Engineer: The target is a bacterial protein, the phage gp6-like head-tail connector protein. Its site is a mostly helical surface with adjoining loops, and the binder is a 71-residue minibinder.

Target sequence: MSIITLSARKAYLRELTTDLDPPLTVALESASAEVRHFLGFDPETEFGSSDIPSDLAMAAMLLAQVHADAGDPVQNEARRVAAQRLLLPYRTNTGIGGA

Starting binder: SREEYMQMMKDMMEDWKDILKGKGPSNEMIEEVLKGIYEIFLQFMKDHGFSEEDFEEIKKHYEKVLEEVNN

In silico complex, binder last:
């Protein structure tokens, strides 16, 4: 799984992950997993790679930074909170709008 | 808020440059990653109605970060 596939620029980021250290590749994949777990679905499957809402792409980038940058817990918590705020309207339990 | 997102976008561009520089990827690859990130930011800003001044601020910061990749 890969955060790269959540982004409109995934061809570039996918090529980069083949050249990255394994820890960075794992961090990007962990961010993608976190997005899927929070939402309850895979945005790439639901929207297609080219139609992912910008809020989800932004949230994915914030979480990728959290998983890639293990340094500052306070900053990373703020990033996770911001990402979850962007994802929340898209959670499967929103029932009201469905799609 | 708009100000929080502006600061987060600027921070992310700098942080990703720092994460990648000297770690294996060529400067060209780093610039391609930053371009991808910048394009995500532009679409986000369009969808949320950010001002022309906001777009210019992000563009200037992006150009600054690209310059730093080659230093």

Analyst: All the structures and binding outcomes we discuss are computed predictions, and none is a measurement. The starting binder, our first baseline, lays two helices across a nonpolar patch around target M58, M61 and L62, with polar contacts at the edges.

Engineer: Binder P25, in the loop between the helices, rests on target L16 and L20, and binder E32 touches target Y12. Is the P25N, E32S variant better, worse or the same for binding?

Analyst: About the same, as predicted, so the baseline stays. Binder N25 has no lasting contact, while S32 touches target Y12 and L16. The proline's contacts seem dispensable, unless the serine makes up for them.

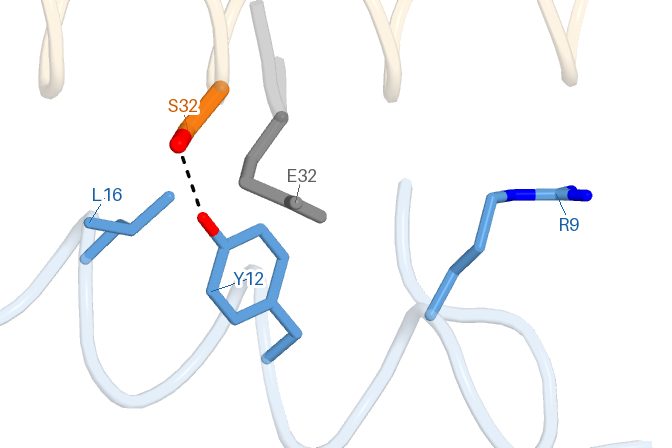
Binder E32S near target R9, Y12 and L16, with the old side chain gray, the new one orange and target residues blue. Only one of the repeated predictions is pictured each time, with dashes for its possible hydrogen bonds; a bond that most other predictions lack is treated as absent in the text.

Engineer: Binder Y5, in the first helix, lies against target L86, and binder G36, in the second, grazes target R9. Is the Y5W, G36A variant a stronger binder?

Analyst: No, it should bind about as well, and neither replacement is kept. Binder W5 spreads over target M58, L62, A82 and L86, while binder A36 has no steady partner. Covering more nonpolar surface brings no evident gain here.

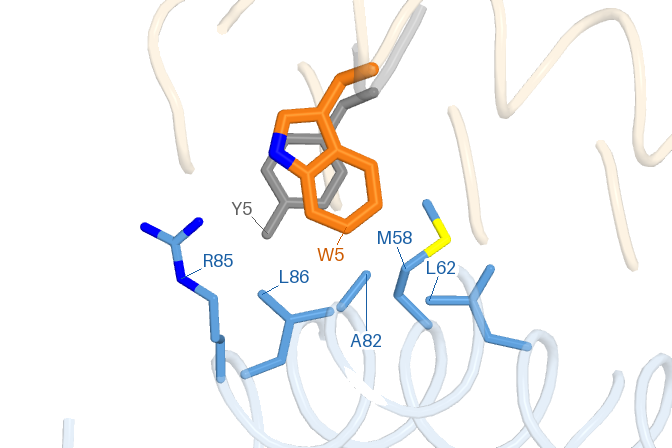
Binder Y5W with target M58, L62, A82, R85 and L86.

Engineer: Binder W16, in the first helix, sits on target L28, M61, A64 and A68. Binder D47, in the second, hydrogen-bonds to target S54. Briefly, how do W16V and D47L change binding?

Analyst: They erode predicted binding severely. Binder V16 holds no steady contact, and L47 only brushes target S54 and D55. Valine is probably too short to stand in for the indole ring, and leucine's side chain cannot hydrogen-bond. Either loss could contribute.

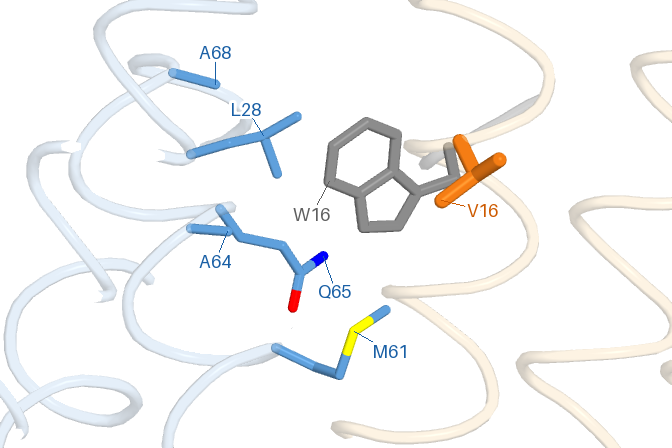
Binder W16V with target L28, M61, A64, Q65 and A68.

Engineer: Starting from that same ring packing and hydrogen bond, can I order W16I with D47T without worrying about losing binding?

Analyst: No, binding is expected to drop. Binder I16 just grazes target L24, and binder T47 does the same to target S54. Isoleucine is nonpolar but lacks the ring's breadth, and threonine may be poorly placed to keep the bond.

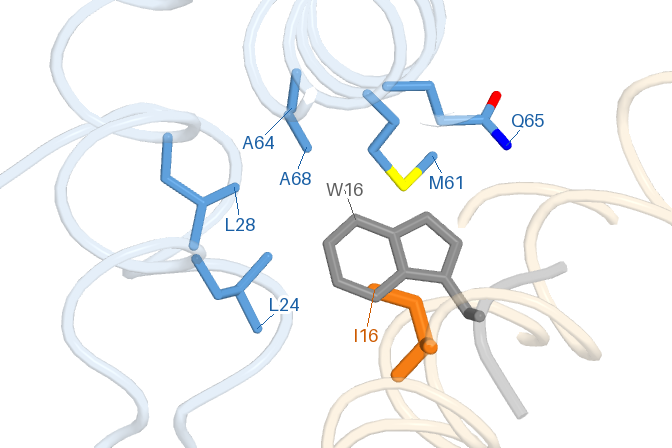
Binder W16I with target L24, L28, M61, A64 and A68.

Engineer: Binder P25 touches target L16 and L20. In the second helix, binder I37 touches target M61, and binder F41 touches target M58. Could P25Y, I37V and F41E weaken the interaction?

Analyst: Unlikely; they are predicted to strengthen it, and this variant becomes the baseline. Binder Y25 lies against target L20, D21 and L24, hydrogen-bonding to both the backbone and side chain of D21. Binder V37 and E41 keep their predecessors' partners. The binder also shifts, so its M12 backbone bonds to target Q65 and its D15 to target Q75. Tyrosine's ring and hydroxyl plausibly suit this partly nonpolar, partly acidic edge, but the credit belongs to the replacements together.

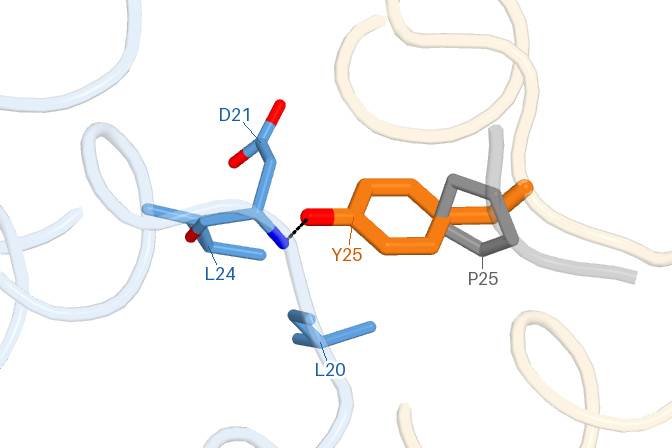
Binder P25Y with target L20, D21 and L24, the old binder overlaid on the new pose.

Engineer: Binder G22, late in the first helix, has no steady contact, and binder V33, in the second, touches target L16. Is the G22K, V33F variant a stronger binder?

Analyst: Yes, stronger in the prediction, and both replacements join the baseline. Binder F33 reaches target L24 and M61, while K22 finds no stable partner. Binder W16 gains contact with target A68, and binder K23 bonds to that residue's backbone. The larger ring probably fills nonpolar space that valine cannot, though its effect is not isolated.

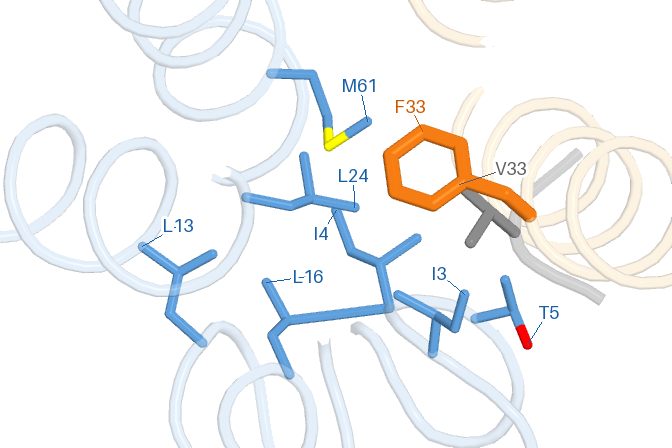
Binder V33F with target I4, L13, L16, L24 and M61.

Engineer: Binder E32 and E39, in the second helix, now lack steady contacts. In what direction, if any, would E32K and E39A move binding?

Analyst: Predicted binding stays put, as does the baseline. The pose shifts, binder K32 forms a salt bridge with target D19, and binder A39 brushes target A11. A peripheral charge pair may earn little because water already solvates both partners well.

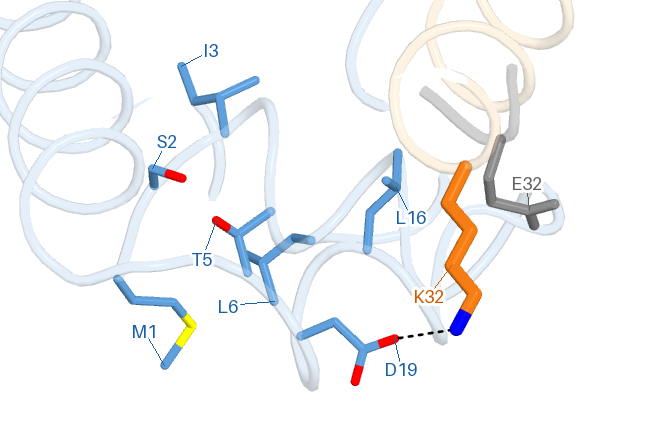
Binder E32K with target I3, T5, L6, L16 and D19.

Engineer: Binder K35, on the same helix, has no steady partner either. Is the E32K, K35Y variant better, worse or the same?

Analyst: About the same in modelled binding, so it is set aside. Binder K32 touches target L16 and again pairs with target D19, while binder Y35 stays unengaged. That salt bridge again seems to add little.

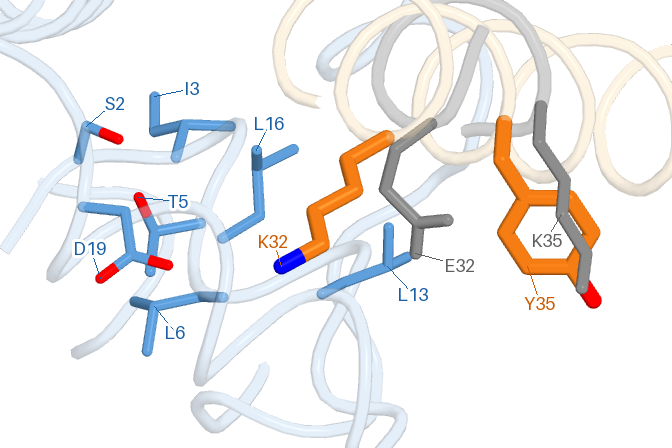
Binder E32K and K35Y with target I3, L6, L13, L16 and D19.

Engineer: Binder D15 hydrogen-bonds to target Q75 and forms a salt bridge with target R79. Binder F33 sits on target L24 and M61, and binder Q43 on target S54. Is the D15R, F33L, Q43Y variant a stronger binder?

Analyst: No, it is predicted to be far weaker. In a shifted pose, binder R15 puts a positive charge near target R79, and binder L33 touches target L16 instead. Binder Y43 meets target I3, P53 and S54 and bonds to the backbone of target I52. Charge repulsion and lost ring packing probably outweigh those additions.

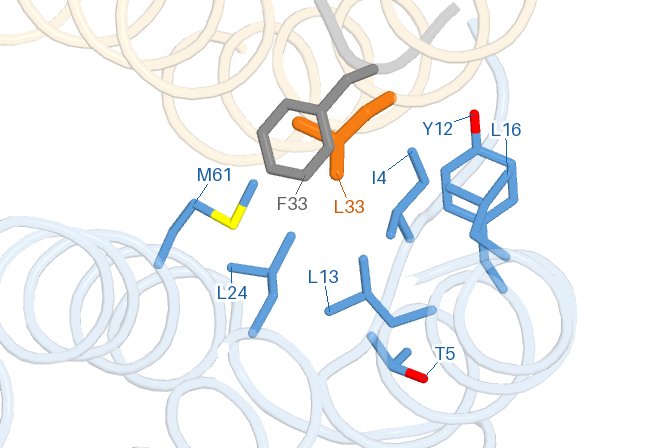
Binder F33L with target Y12, L13, L16, L24 and M61.

Engineer: Binder Y25 bonds to target D21 and lies against it and target L24. Binder I40, in the second helix, nestles among target A8, A57, M58 and M61. How do Y25F and I40K change binding?

Analyst: They erode it, by the prediction. Binder F25 keeps the packing but has no hydroxyl for the bond. Binder K40 touches target A11 and M61, while binder W16 and F33 both lose that methionine. A charge in this nonpolar patch may unsettle its neighbours, though the missing bond could also matter.

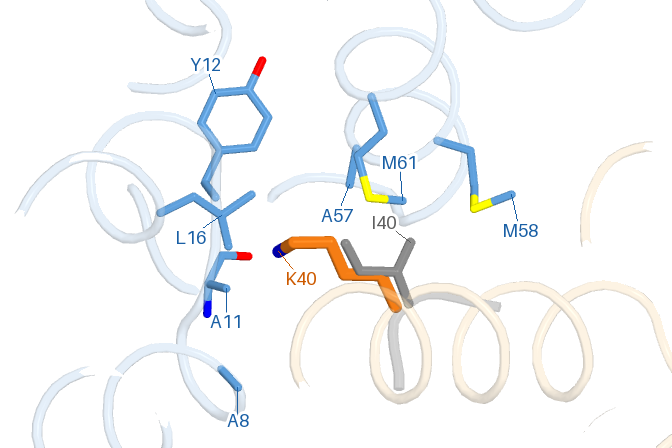
Binder I40K with target A8, A11, A57, M58 and M61.

Engineer: Binder I19 touches target Q65 and D69, binder I40 fills that nonpolar patch, and binder H48 bonds to target D55. Can I order I19L, I40K and H48F without losing binding?

Analyst: No, computed binding drops. The pose moves, with binder L19 against target A70 and binder F48 against target D55, minus the hydrogen bond. Binder K40 touches target M61 and pairs with target E15. Both variants carrying I40K fare worse, which suggests lysine cannot replace isoleucine's packing, although it never appears alone.

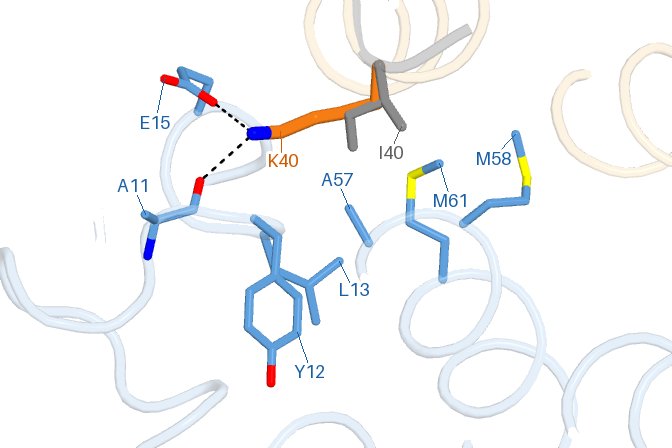
Binder I40K with target A11, E15, A57, M58 and M61.

Engineer: Binder M12 lies on target M58, M61 and L62, its backbone bonded to target Q65. Binder W16 spans target L24, M61, A64, Q65 and A68, and binder I19 meets target Q65 and D69. Could M12I, W16Q and I19V weaken the interaction?

Analyst: Yes, they are predicted to weaken it greatly. The binder cannot be placed reliably, so there are no new contacts to explain the result. Reshaping so much of the first helix's nonpolar face may remove the fit that positions it.

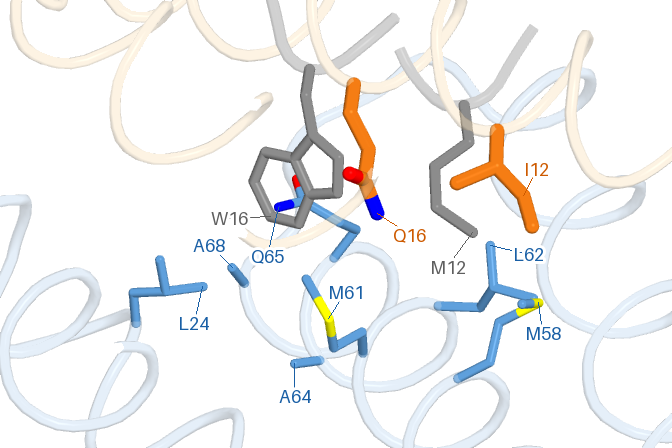
Binder W16Q and M12I with target L24, M58, M61, L62 and Q65.

Engineer: Binder M9 touches target M58, a turn before binder M12, with I19 farther along by target Q65 and D69. In what direction would M9Y, M12T and I19N move binding?

Analyst: Sharply downward, in the prediction. Binder Y9 still touches target M58, but binder T12 keeps only target M61, and binder N19 hardly reaches target D69. Polar replacements at 12 and 19 probably leave the target's central helix poorly covered.

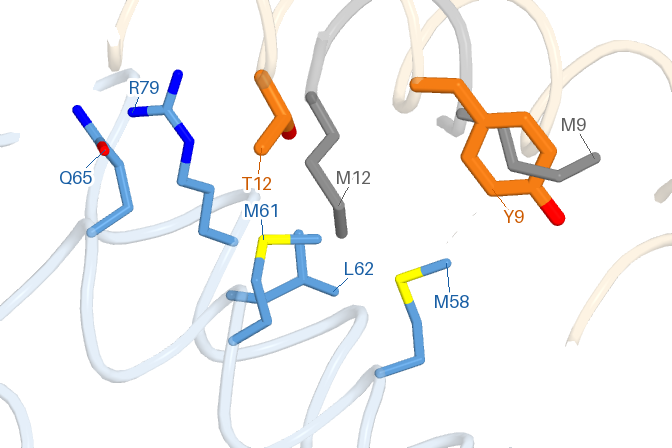
Binder M12T and M9Y with target M58, M61, L62, Q65 and R79.

Engineer: Binder F33 contacts target L24 and M61, binder F44 covers target S54, D55, M58 and L86, and binder H48 bonds to target D55. Is the F33L, F44V, H48R variant better, worse or the same?

Analyst: Worse, as modelled. Binder L33 only skims target L13, L16 and M61, and binder V44 retains just target S54 and M58. Binder R48 forms a salt bridge with target D55, which apparently cannot repay the loss of both rings.

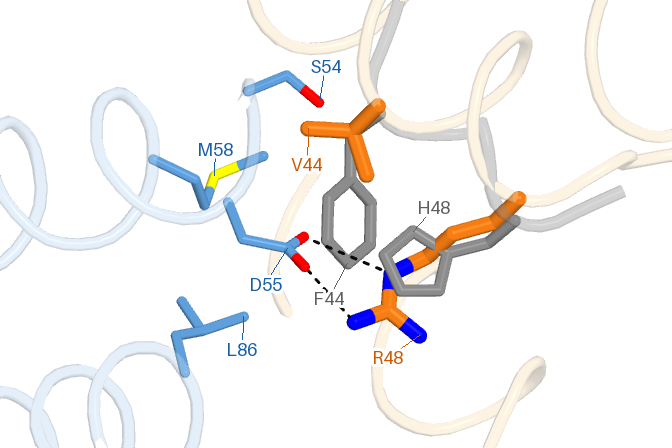
Binder F44V and H48R with target S54, D55, M58 and L86.

Engineer: Binder D15 engages target Q75 and R79, binder W16 covers the patch around target A64, and binder E32 is free. Is the D15L, W16V, E32T variant a stronger binder?

Analyst: No, its predicted binding is much weaker. The pose shifts, binder L15 touches target Q65, binder V16 has no lasting partner, and binder T32 meets target Y12 and L16. Losing the indole and the salt bridge together is the likely cause.

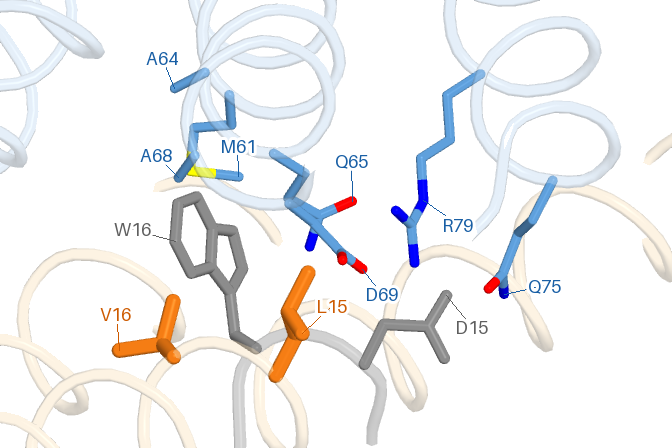
Binder W16V and D15L with target M61, A64, Q65, Q75 and R79.

Engineer: With binder W16 on that same patch and binder Q43 against target S54, how do W16T and Q43D change binding?

Analyst: They are expected to erode it. In an altered pose, binder T16 hydrogen-bonds to target Q65, and binder D43 scarcely meets target S54. A small polar contact seems a poor trade for broad ring packing.

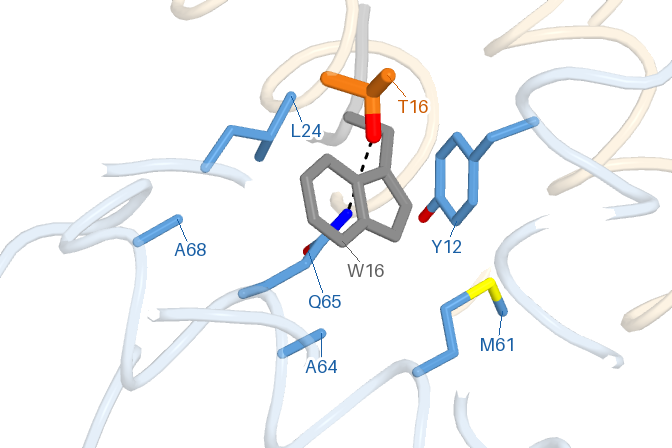
Binder W16T with target L24, M61, A64, Q65 and A68.

Engineer: Binder Y25 bonds to target D21 and also touches target L24, while binder G36 and E39 have no steady contacts. Can I order Y25H, G36M and E39D without losing binding?

Analyst: Yes, predicted binding holds steady, though the baseline is unchanged. Binder H25 keeps the bond and packing with target D21 but loses target L24. Binder M36 reaches target I4, and binder D39 stays free. Histidine may serve because, like tyrosine, it is a ring that can hydrogen-bond.

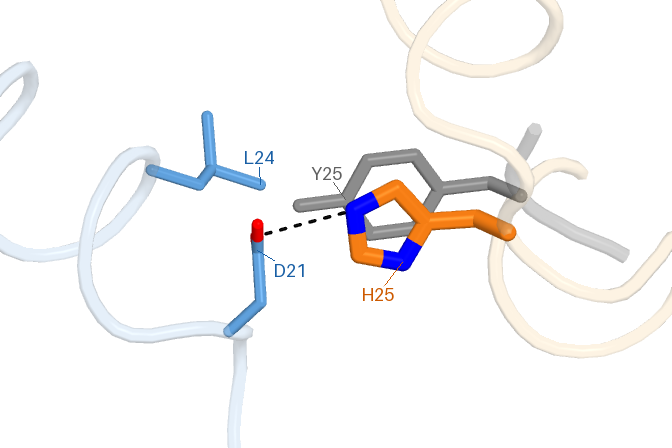
Binder Y25H with target D21 and L24.

Engineer: Binder Y5 rests on target L86, and binder W16 on target L24, M61, A64, Q65 and A68. Could Y5W and W16M weaken the interaction?

Analyst: Yes, the modelled interaction weakens. Binder W5 touches target L62, A82 and L86, but binder M16 keeps only target Q65. Since the earlier variant with Y5W is neutral, suspicion falls on W16M, whose flexible chain probably cannot match a broad, flat ring.

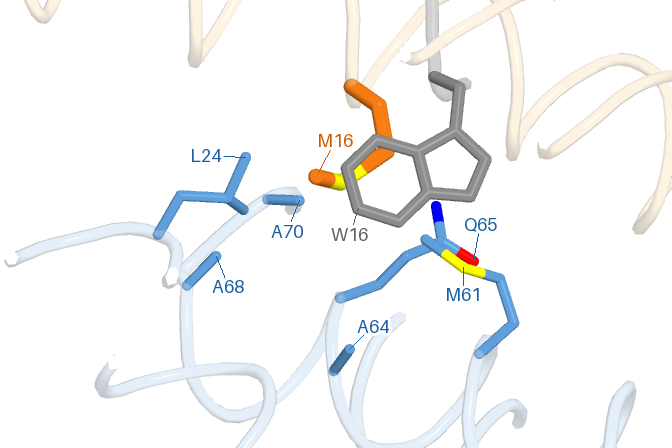
Binder W16M with target L24, M61, A64, Q65 and A68.

Engineer: Which design is best overall?

Analyst: The baseline carrying P25Y, I37V and F41E, followed by G22K and V33F. It is predicted to bind far better than the start, and its interface is modelled with confidence.

Final binder: SREEYMQMMKDMMEDWKDILKKKGYSNEMIEEFLKGVYEIELQFMKDHGFSEEDFEEIKKHYEKVLEEVNN

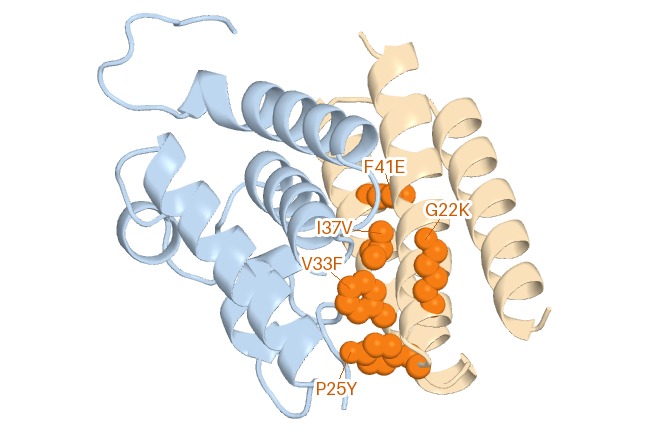
The whole final complex, with the target pale blue, the binder pale orange and side chains that differ from the start as orange spheres.

Engineer: So what does this target want from a binder?

Analyst: The predictions favor large nonpolar side chains over target L24, M58 and M61. Binder W16 has the strongest case, since every variant replacing it fares worse. Binder M12, F33, I40 and F44 complete that core, with I19 alongside. Around it, they favor an acid at binder 15 facing target R79, and a hydrogen-bonding ring, tyrosine or histidine, at binder 25 facing target D21. Binder D47 and H48 supply hydrogen bonds to target S54 and D55 that seem worth keeping.

They argue against shrinking the core rings, putting polar side chains at binder 12 or 16, or placing positive charge at binder 15 or 40. Extra contacts from binder 5, 32 or 36 bring no clear predicted gain. Because the replacements come in groups, each position's role remains an inference.